# Fitting an antibody to a charged site on a Streptomyces DksA C4-type protein

A surface that mixes opposite charges with small nonpolar patches poses a chemical problem: covering the patches releases water favorably, but burying a neighboring charge without a partner is costly. The site on this target, a DksA C4-type domain-containing protein from Streptomyces, was such a surface, with basic side chains along its strands and loops and two glutamates on a helix. The binder was an antibody Fv.

Target sequence: MSESSPEERLRALHFLRRVQARHLEETDQWIATEEQRAAEHARRRPPPATPDWALERGERAKPKAIHTSLCWNEFFMQGITREQAIEALTRGGVPACPTCEPDKELGVLD

Starting design: VH: QVQLQQSGPRLVRPSQTLSLTCAISGDSVSSTDSSWSWIRQSPSRGLEWLGRTYYKSSWHNDYAVSVKSRITVNPDTSRNQFTLQLNSVTPEDTALYYCARAPLIFGSPYNYYLDYWGQGTLVTVSS VL: QSALTQPASVSGSPGQSITISCTGTSSDVGDGTLVNWYQQHPDKAPKVLLYEVVFRPSGVSSRFSGSKSGNTASLTISGLQAEDQADYHCSSLTDDDLLVFGGGTKLTVL

Co-folded model of the target and the binder:
């Protein structure tokens, strides 16, 4: 058993790359969270209003789910407009959160 | 409103270094919410992303595999600009070069939608 | 070689709707989940039309809409107008999370 094929080496390198990317993304999220906490601690102010609709982002910032305000989490969700939520649910392939059921509230059920 | 203004020579000889500059107004090159890219366009290869620089805790660079051995993208915070250096050019590097901005959504480096573009600089590599 | 496949050209008459596809073609290229669309008129820089499949930046006409099914994202232009004659580019990420563009589509308005 002397050497892997070029194809085997490429597959191994791609796997390693994906693992490292996941670790980097997680670390970046932790850094952003800590930077936000430090800024809030240094300057106390009331929290911003909760958006009516939210886009949850998962690994690699990919759209993961649409939510209502019931599920809002400022650390991994982005406030979006009603029109954006409808487009993401109906044409964008982004699933509705089963807990807060934004598709029912928006009237875009299948 | 963000504006990007390009400058640099339009003719470069083979084997030399192509250098272009992109001056930024309406944003900062060191903004933690933005990244700064170079793209080129040619009839044979279409749009080709070359590389970027951005600041998040420290300066980071990403480069396209096709040019990684020859490219450097550097910020210049004192002049609020960023530069492209492409070494050892050949006629295959003849293209229309653009600089562009992409936002970093929640500090994530995985979103590359390019919302502001420079005017373009046609660079010819010829003897 | 582009990792994203677009048709080389499409055509339509004023008032019609047309659709331009953008398909991921390999395991080293994303499935089109972070697809962006750009319009480019002759001698002009590209202008972003859609980001993340469905979202329109401020100032982009609602005649431009996006959708995704499987590994294919689509740009639809409804109510086709003469000024829509341009090149259209999609972009996404490689498996290494680096930006790649499709080959471009020339739209001709008849």
């Amino acid at each position: 058993m002397s050497e892997s094929s070029p194809e085997e080496r490429l597959r191994a390198l791609h796997f390693l790359r994906r693992v490292q990317a996941r670790h980097l993304e997680e670390t970046d999220q932790w850094i952003a969270t800590e930077e936000q906490r430090a800024a809030e601690h240094a300057r106390r102010r009331p929290p911003p209003a909760t958006p009516d609709w939210a886009l949850e982002r998962g690994e690699r910032a990919k759209p993961k789910a649409i939510h209502t305000s019931l599920c809002w989490n400022e650390f991994f969700m982005q406030g979006i407009t009603r029109e954006q939520a409808i487009e993401a649910l109906t044409r964008g392939g982004v699933p509705a959160c089963p807990t807060c059921e934004p598709d029912k509230e928006l009237g875009v059920l299948d | 409103q963000v504006q990007l203004q390009q400058s640099g020579p339009r003719l470069v000889r083979p084997s030399q270094t192509l250098s272009l500059t992109c001056a930024i107004s309406g944003d900062s090159v060191s903004s933690t919410d933005s990244s700064w890219s170079w793209i080129r366009q040619s009839p044979s290869r279409g749009l080709e992303w070359l590389g970027r620089t951005y600041y998040k805790s420290s300066w980071h660079n990403d480069y396209a595999v096709s040019v990684k051995s020859r490219i450097t993208v550097n910020p210049d915070t004192s002049r609020n600009q960023f530069t492209l250096q492409l070494n050892s050019v050949t006629p295959e590097d003849t293209a229309l070069y653009y600089c562009a901005r992409a936002p970093l959504i929640f500090g994530s480096p995985y979103n590359y939608y390019l919302d502001y573009w420079g005017q373009g600089t046609l660079v010819t590599v010829s003897s | 070689q582009s990792a994203l496949t677009q048709p080389a050209s499409v055509s339509g008459s004023p008032g019609q709707s047309i659709t331009i596809s953008c398909t991921g073609t390999s395991s080293d290229v994303g499935d089109g989940t972070l697809v962006n669309w750009y319009q480019q008129h002759p001698d002009k820089a590209p202008k972003v039309l859609l980001y993340e499949v469905v979202f329109r930046p401020s100032g982009v006409s609602s005649r431009f809409s996006g959708s995704k099914s499987g590994n294919t994202a689509s740009l639809t232009i409804s109510g086709l107008q003469a000024e829509d004659q341009a090149d259209y580019h999609c972009s996404s990420l490689t498996d290494d999370d680096l930006l790649v563009f499709g080959g471009g589509t020339k739209l001709t308005v008849l």

Binder residues carry H: or L: for the heavy or light chain, and target residues have no prefix. Numbering is sequential along each chain. All structures and outcomes were predicted by computer, and none was tested experimentally. Each candidate was made from and compared with the working design, the best so far.

## 1. H:Y110K/L:D97L

H:Y110K/L:D97L was far inferior to the starting design by the score. H:Tyr110 in CDR-H3 had rested against Arg60, while L:Asp97 in CDR-L3 formed a salt bridge with it. The candidate could not be placed reliably. Adding a positive charge and removing a negative one beside an arginine may have been unfavorable, but neither change could be blamed separately.

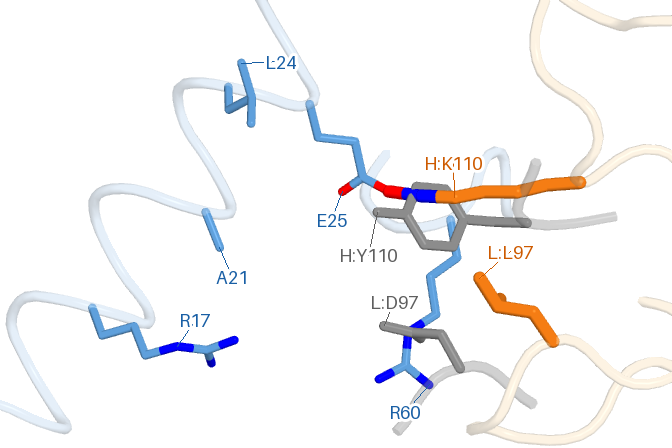
H:Y110K/L:D97L, with old side chains in gray, new ones in orange, and target Arg17, Ala21, Leu24, Glu25 and Arg60 in blue. Here and below, any dashes link polar atoms that lie close in one sampled model; a bond that most other predictions lack is treated as absent in the text.

## 2. L:V53S/L:V54E

By the score, L:V53S/L:V54E was far inferior and was dropped. In CDR-L2, L:Val53 had only grazed Gly92, whereas L:Val54 lay against Glu87, Ala88 and Arg91 on the target helix. No dependable arrangement emerged afterward. A glutamate near Glu87 plausibly replaced nonpolar packing with repulsion, although the serine may have contributed.

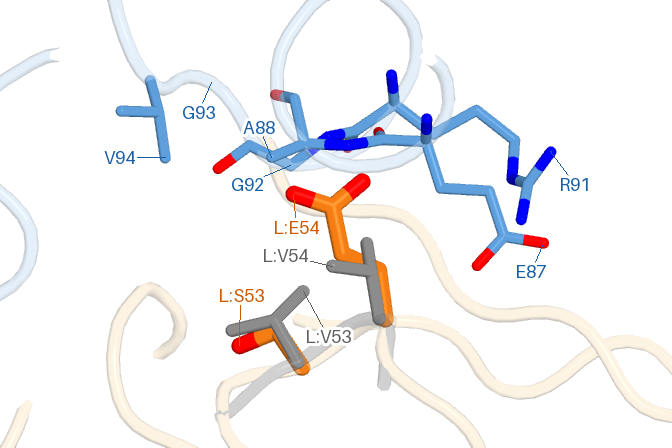
L:V53S/L:V54E laid onto the earlier pose, near target Glu87, Ala88, Arg91 and Gly92.

## 3. L:G32Y

L:G32Y came out about level and was not kept. Neither glycine nor tyrosine at this CDR-L1 position made lasting contact with the target, so the added ring apparently had nothing to cover.

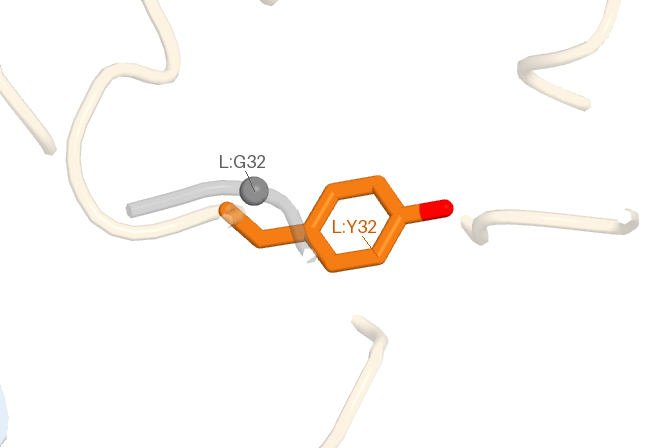
L:G32Y, with no target residue close enough to draw.

## 4. L:Y51Q/L:E52F

L:Y51Q/L:E52F proved far inferior by the score and was discarded. Framework residue L:Tyr51 had merely brushed Gln84, but L:Glu52 in CDR-L2 had formed a salt bridge with Arg57. The candidate's placement was uncertain. Phenylalanine cannot balance an arginine's charge, making the lost pairing a likely, though unisolated, cause.

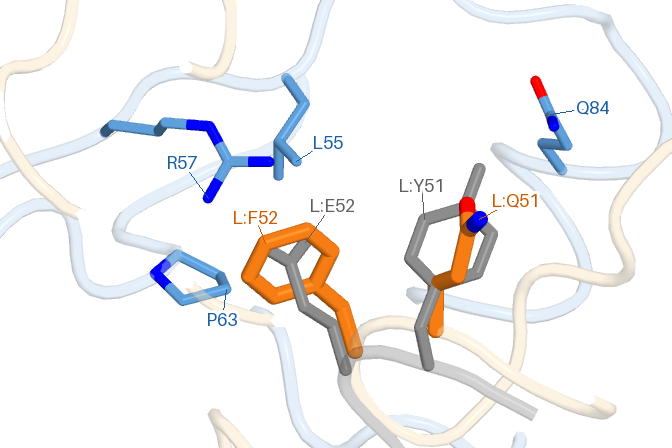
L:Y51Q/L:E52F with target Leu55, Arg57, Pro63 and Gln84.

## 5. H:F106G/L:P57I

H:F106G/L:P57I was superior by the score and became the working design. H:Phe106 in CDR-H3 had leaned on Met77 and Gln78, whereas glycine held no contact. Position L:57 in CDR-L2 had no persistent contact before or after. The binder shifted on the target, and H:Ile105 lost its packing against Arg57. Lost contacts did not explain the gain. Both changes allow more backbone freedom, but neither could be credited alone.

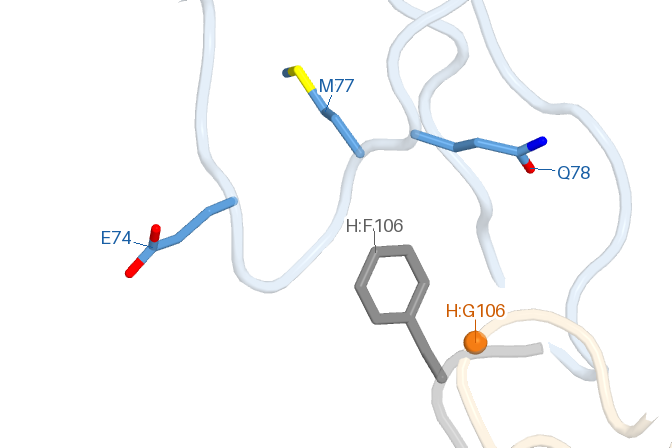
H:F106G with target Glu74, Met77 and Gln78.

## 6. H:P103A

The score rated H:P103A superior, and it was carried forward. This CDR-H3 position did not engage the target as proline or alanine, but H:Asn111 gained a hydrogen bond to the backbone of Ala61. Removing proline's ring may have let the loop settle differently, improving the interface from a distance.

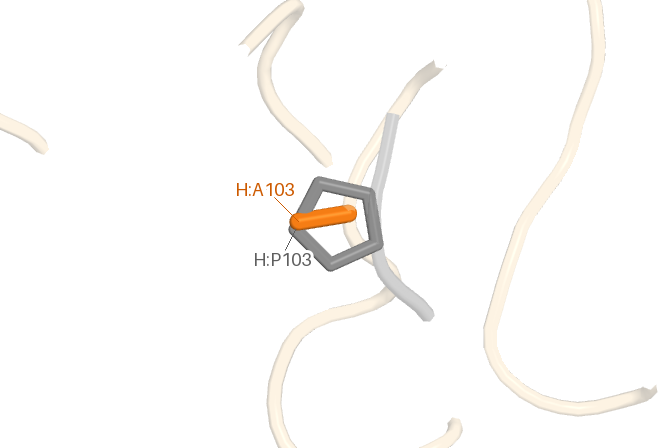
H:P103A, with the old binder laid onto the new pose and no target residue close enough to draw.

## 7. H:Y54E/L:D97S

H:Y54E/L:D97S roughly matched the working design, which stayed in place. Position H:54 in CDR-H2 made no sustained contact in either form. L:Asp97's salt bridge with Arg60 gave way to a glancing touch from serine, suggesting that this bridge was dispensable here. Salt bridges can add little when water solvates both partners well.

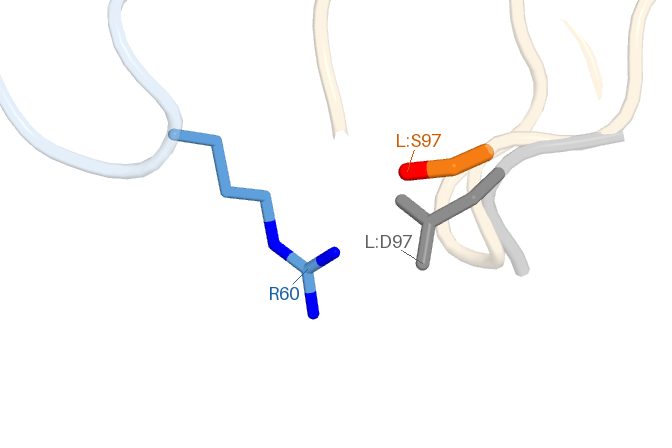
L:D97S with target Arg60, the old binder laid onto the new pose.

## 8. L:F55W/L:L93T

L:F55W/L:L93T was inferior by the score and was set aside. L:Phe55 in CDR-L2 had contacted target Leu55 and Gln84. Tryptophan met Gln84 and Ala88 instead, and L:Val54 lost its own contact with Ala88. Position L:93 in CDR-L3 had no stable contact either way. The larger ring may have crowded its neighbor, though an indirect effect of threonine remained possible.

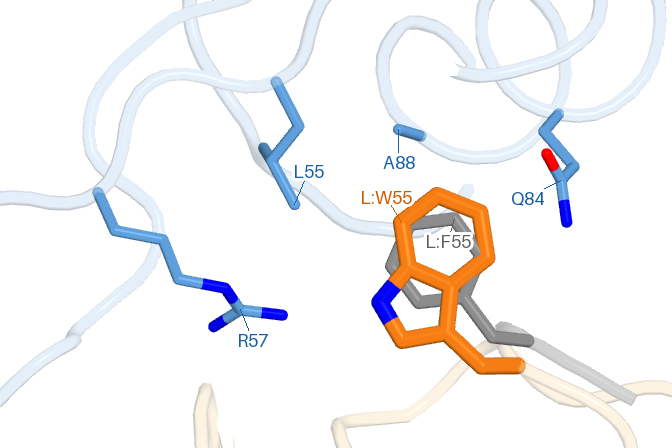
L:F55W with target Leu55, Arg57, Gln84 and Ala88.

## 9. H:G106F

H:G106F, a return to the original residue, was superior by the score and was adopted. Where glycine had offered no contact, phenylalanine nestled against Arg57, Ala61, Phe76, Met77 and Gln78, a broader footprint than at the start. The ring probably helped by covering nonpolar surface. This hinted that L:P57I had driven the gain in candidate 5, although H:P103A had since altered the loop.

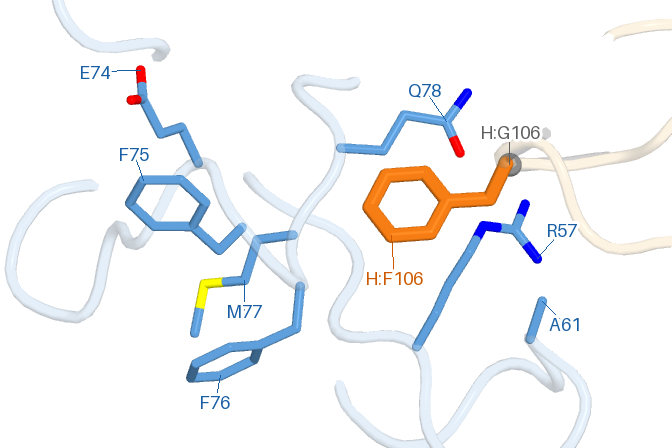
H:G106F with target Arg57, Ala61 and Glu74 through Gln78.

## 10. H:I105P

With H:I105P, the candidate was inferior by the score, so isoleucine stayed. H:Ile105 had lightly touched Arg57 and Ala61, and proline made no lasting contact. So small a loss explained little; proline may instead have constrained CDR-H3 next to H:Phe106.

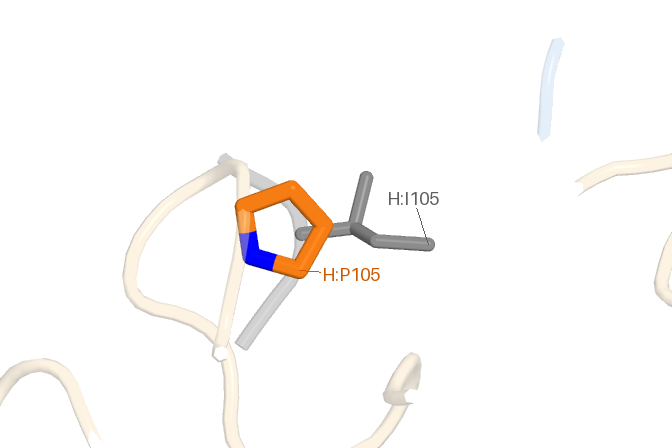
H:I105P, with the old binder laid onto the new pose and no target residue near enough to show.

## 11. L:F55L

L:F55L was far inferior by the score and was rejected. Phenylalanine had spanned target Leu55, Gln84 and Ala88, but leucine reached only Gln84. L:Lys68 also lost contact with Gly92, and L:Thr94 its backbone hydrogen bond to Arg60. New contacts from H:Ile105 to Arg57, H:Ser108 to Arg60 and L:Leu34 to Pro63 did not compensate. Hydrophobicity alone seemed insufficient: the flat ring apparently bridged strand and helix as a branched side chain could not.

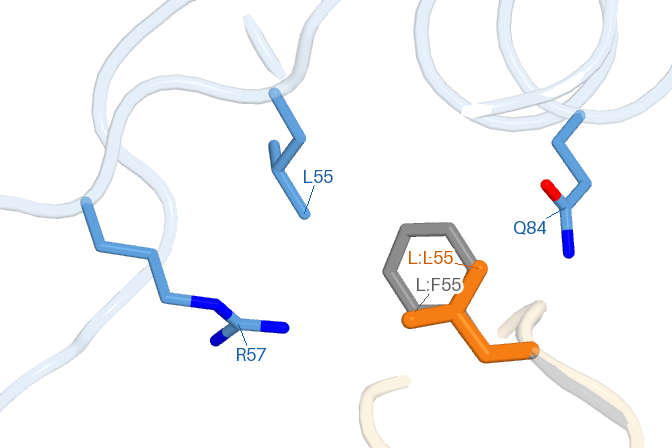
L:F55L with target Leu55, Arg57 and Gln84, the old binder laid onto the new pose.

## 12. H:Y110K

H:Y110K alone left the score essentially unchanged and was not adopted. Like tyrosine, lysine lay against Arg60, and it added a backbone hydrogen bond to that residue. Candidate 1's decline therefore probably involved L:D97L, the combination, or the earlier background.

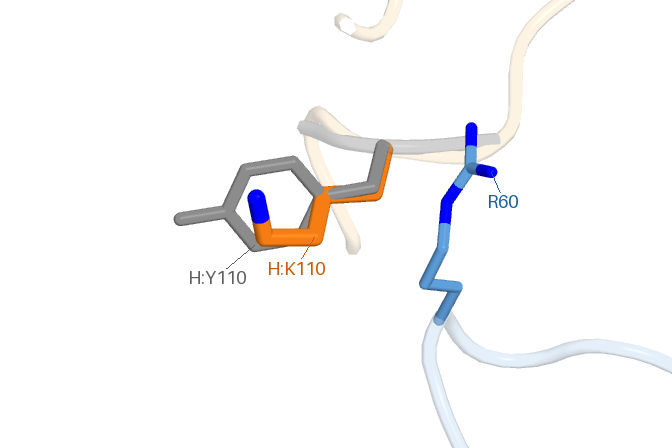
H:Y110K with target Arg60.

## 13. L:Y51D/L:E52A

By the score, L:Y51D/L:E52A was far inferior and went no further. L:Glu52 had paired with Arg57 and rested on Pro63; alanine only skimmed both. L:Asp51 took over the salt bridge, where tyrosine had made no regular contact. H:Ile105 regained packing against Arg57, but the contacts of H:Asn111 with Ala61, L:Val54 with Glu87 and L:Lys68 with Gly92 disappeared. The charge's exact placement seemed to matter, since a neighboring bridge did not rescue the candidate.

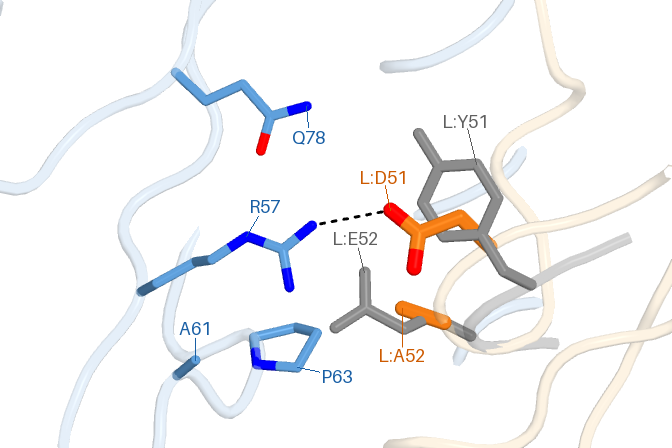
L:Y51D/L:E52A with target Arg57, Ala61, Pro63 and Gln78.

## 14. L:E52V/L:F55K

L:E52V/L:F55K was far inferior by the score and was abandoned. It removed both the glutamate facing Arg57 and Pro63 and the ring covering target Leu55, Gln84 and Ala88. No trustworthy pose remained. Lysine near an unpaired Arg57 may have added repulsion, but the two effects could not be separated.

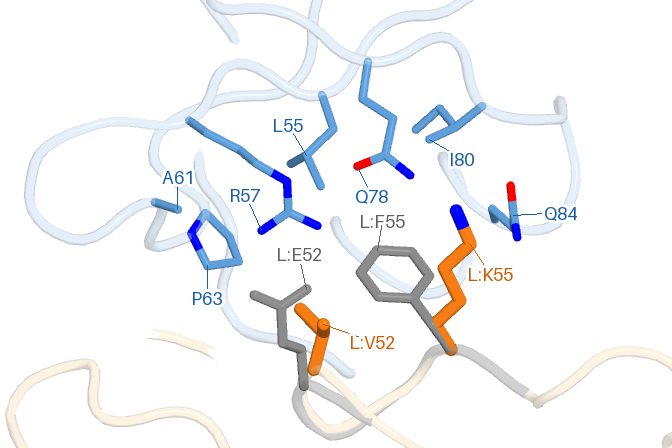
L:E52V/L:F55K laid onto the earlier pose, near target Leu55, Arg57, Pro63 and Gln84.

## 15. L:V54F

The score found L:V54F inferior, and valine was retained. Phenylalanine kept the contacts with Glu87 and Ala88 but exchanged Arg91 for Gly92, while H:Tyr110 and H:Asn111 gained hydrogen bonds with Arg60. Compact valine presumably fitted the helix more closely.

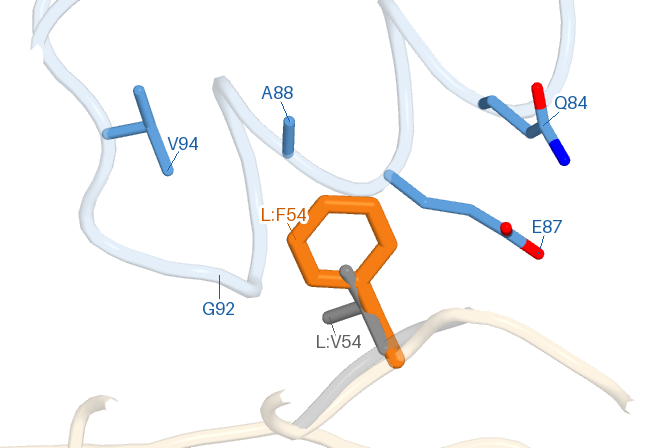
L:V54F with target Gln84, Glu87, Ala88, Gly92 and Val94, the old binder laid onto the new pose.

## 16. H:F106W/L:D97M

H:F106W/L:D97M was about even with the working design and did not replace it. Tryptophan preserved phenylalanine's contacts with Arg57, Ala61, Phe76 and Met77, trading Gln78 for Phe75. Methionine gave up the salt bridge and only grazed Arg60. Both changes appeared tolerated, unless their effects cancelled.

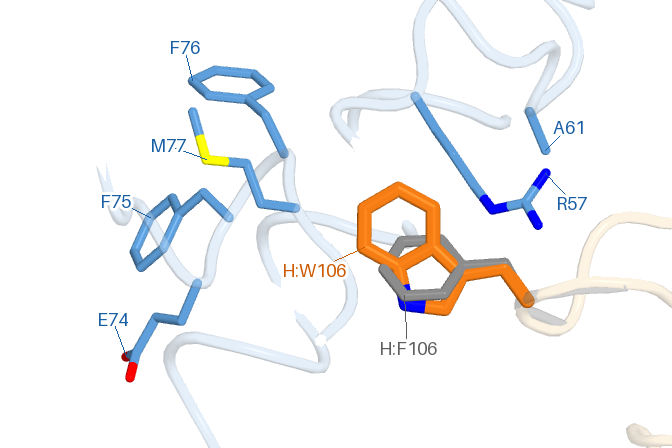
H:F106W with target Arg57, Ala61 and Glu74 through Met77, the old binder laid onto the new pose.

## 17. L:L34Q

L:L34Q was comparable by the score and was not carried forward. Both side chains at this CDR-L1 position lay against Lys62. H:Ser57 gained a hydrogen bond to Asp28, and L:Asp31 a salt bridge with Lys62, yet these added polar contacts brought no clear benefit.

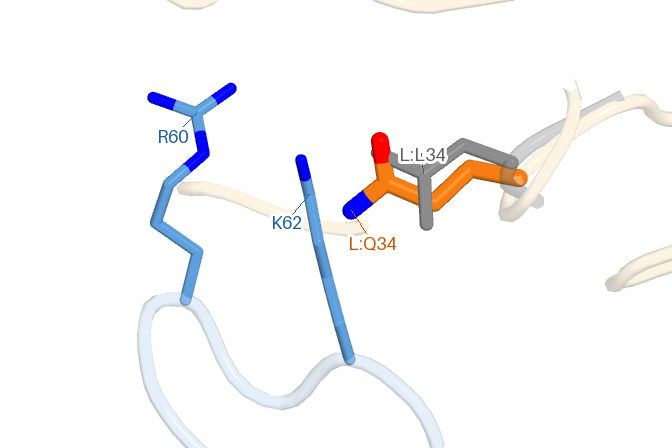
L:L34Q with target Arg60 and Lys62, the old binder laid onto the new pose.

## What the predictions favored

Candidate 9 was the best overall, far superior to the start by the score, with a confidently predicted interface. It differed from the start only by H:P103A/L:P57I, both replacing prolines that had no steady hold on the target.

Final design: VH: QVQLQQSGPRLVRPSQTLSLTCAISGDSVSSTDSSWSWIRQSPSRGLEWLGRTYYKSSWHNDYAVSVKSRITVNPDTSRNQFTLQLNSVTPEDTALYYCARAALIFGSPYNYYLDYWGQGTLVTVSS VL: QSALTQPASVSGSPGQSITISCTGTSSDVGDGTLVNWYQQHPDKAPKVLLYEVVFRISGVSSRFSGSKSGNTASLTISGLQAEDQADYHCSSLTDDDLLVFGGGTKLTVL

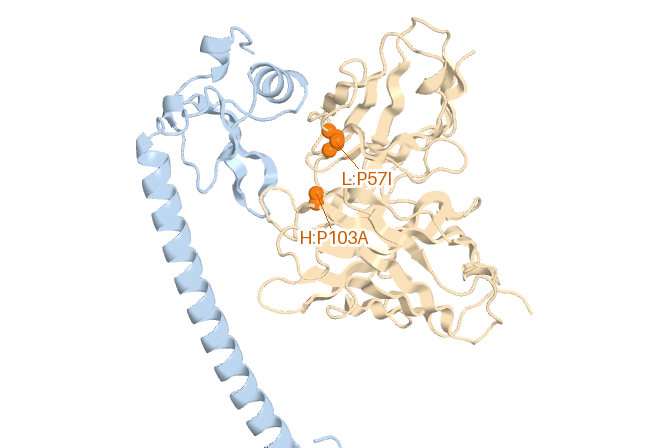
The final complex, with the target in pale blue, the binder in pale orange and the side chains changed by H:P103A/L:P57I as orange spheres.

The predictions favored a closely fitted CDR-L2: glutamate at L:52 for Arg57, compact valine at L:54 against the helix, and phenylalanine at L:55 across target Leu55, Gln84 and Ala88. Single changes supported the last two preferences, whereas the glutamate was only ever changed alongside another residue. Around this core, L:Arg56 paired with Glu83 and Glu87, and framework residues L:Ser67 and L:Lys68 held Arg91, though none of these was varied.

In CDR-H3, the predictions favored an aromatic ring at H:106 and alanine at H:103, which accompanied H:Asn111's hydrogen bond to Ala61. Positions H:110, L:97 and L:34, facing Arg60 and Lys62, were more permissive in the later designs. The changes to avoid were removing or relocating the acid at L:52, putting bulk or probably negative charge at L:54, replacing L:Phe55, placing proline at H:105, and combining H:Y110K with L:D97L.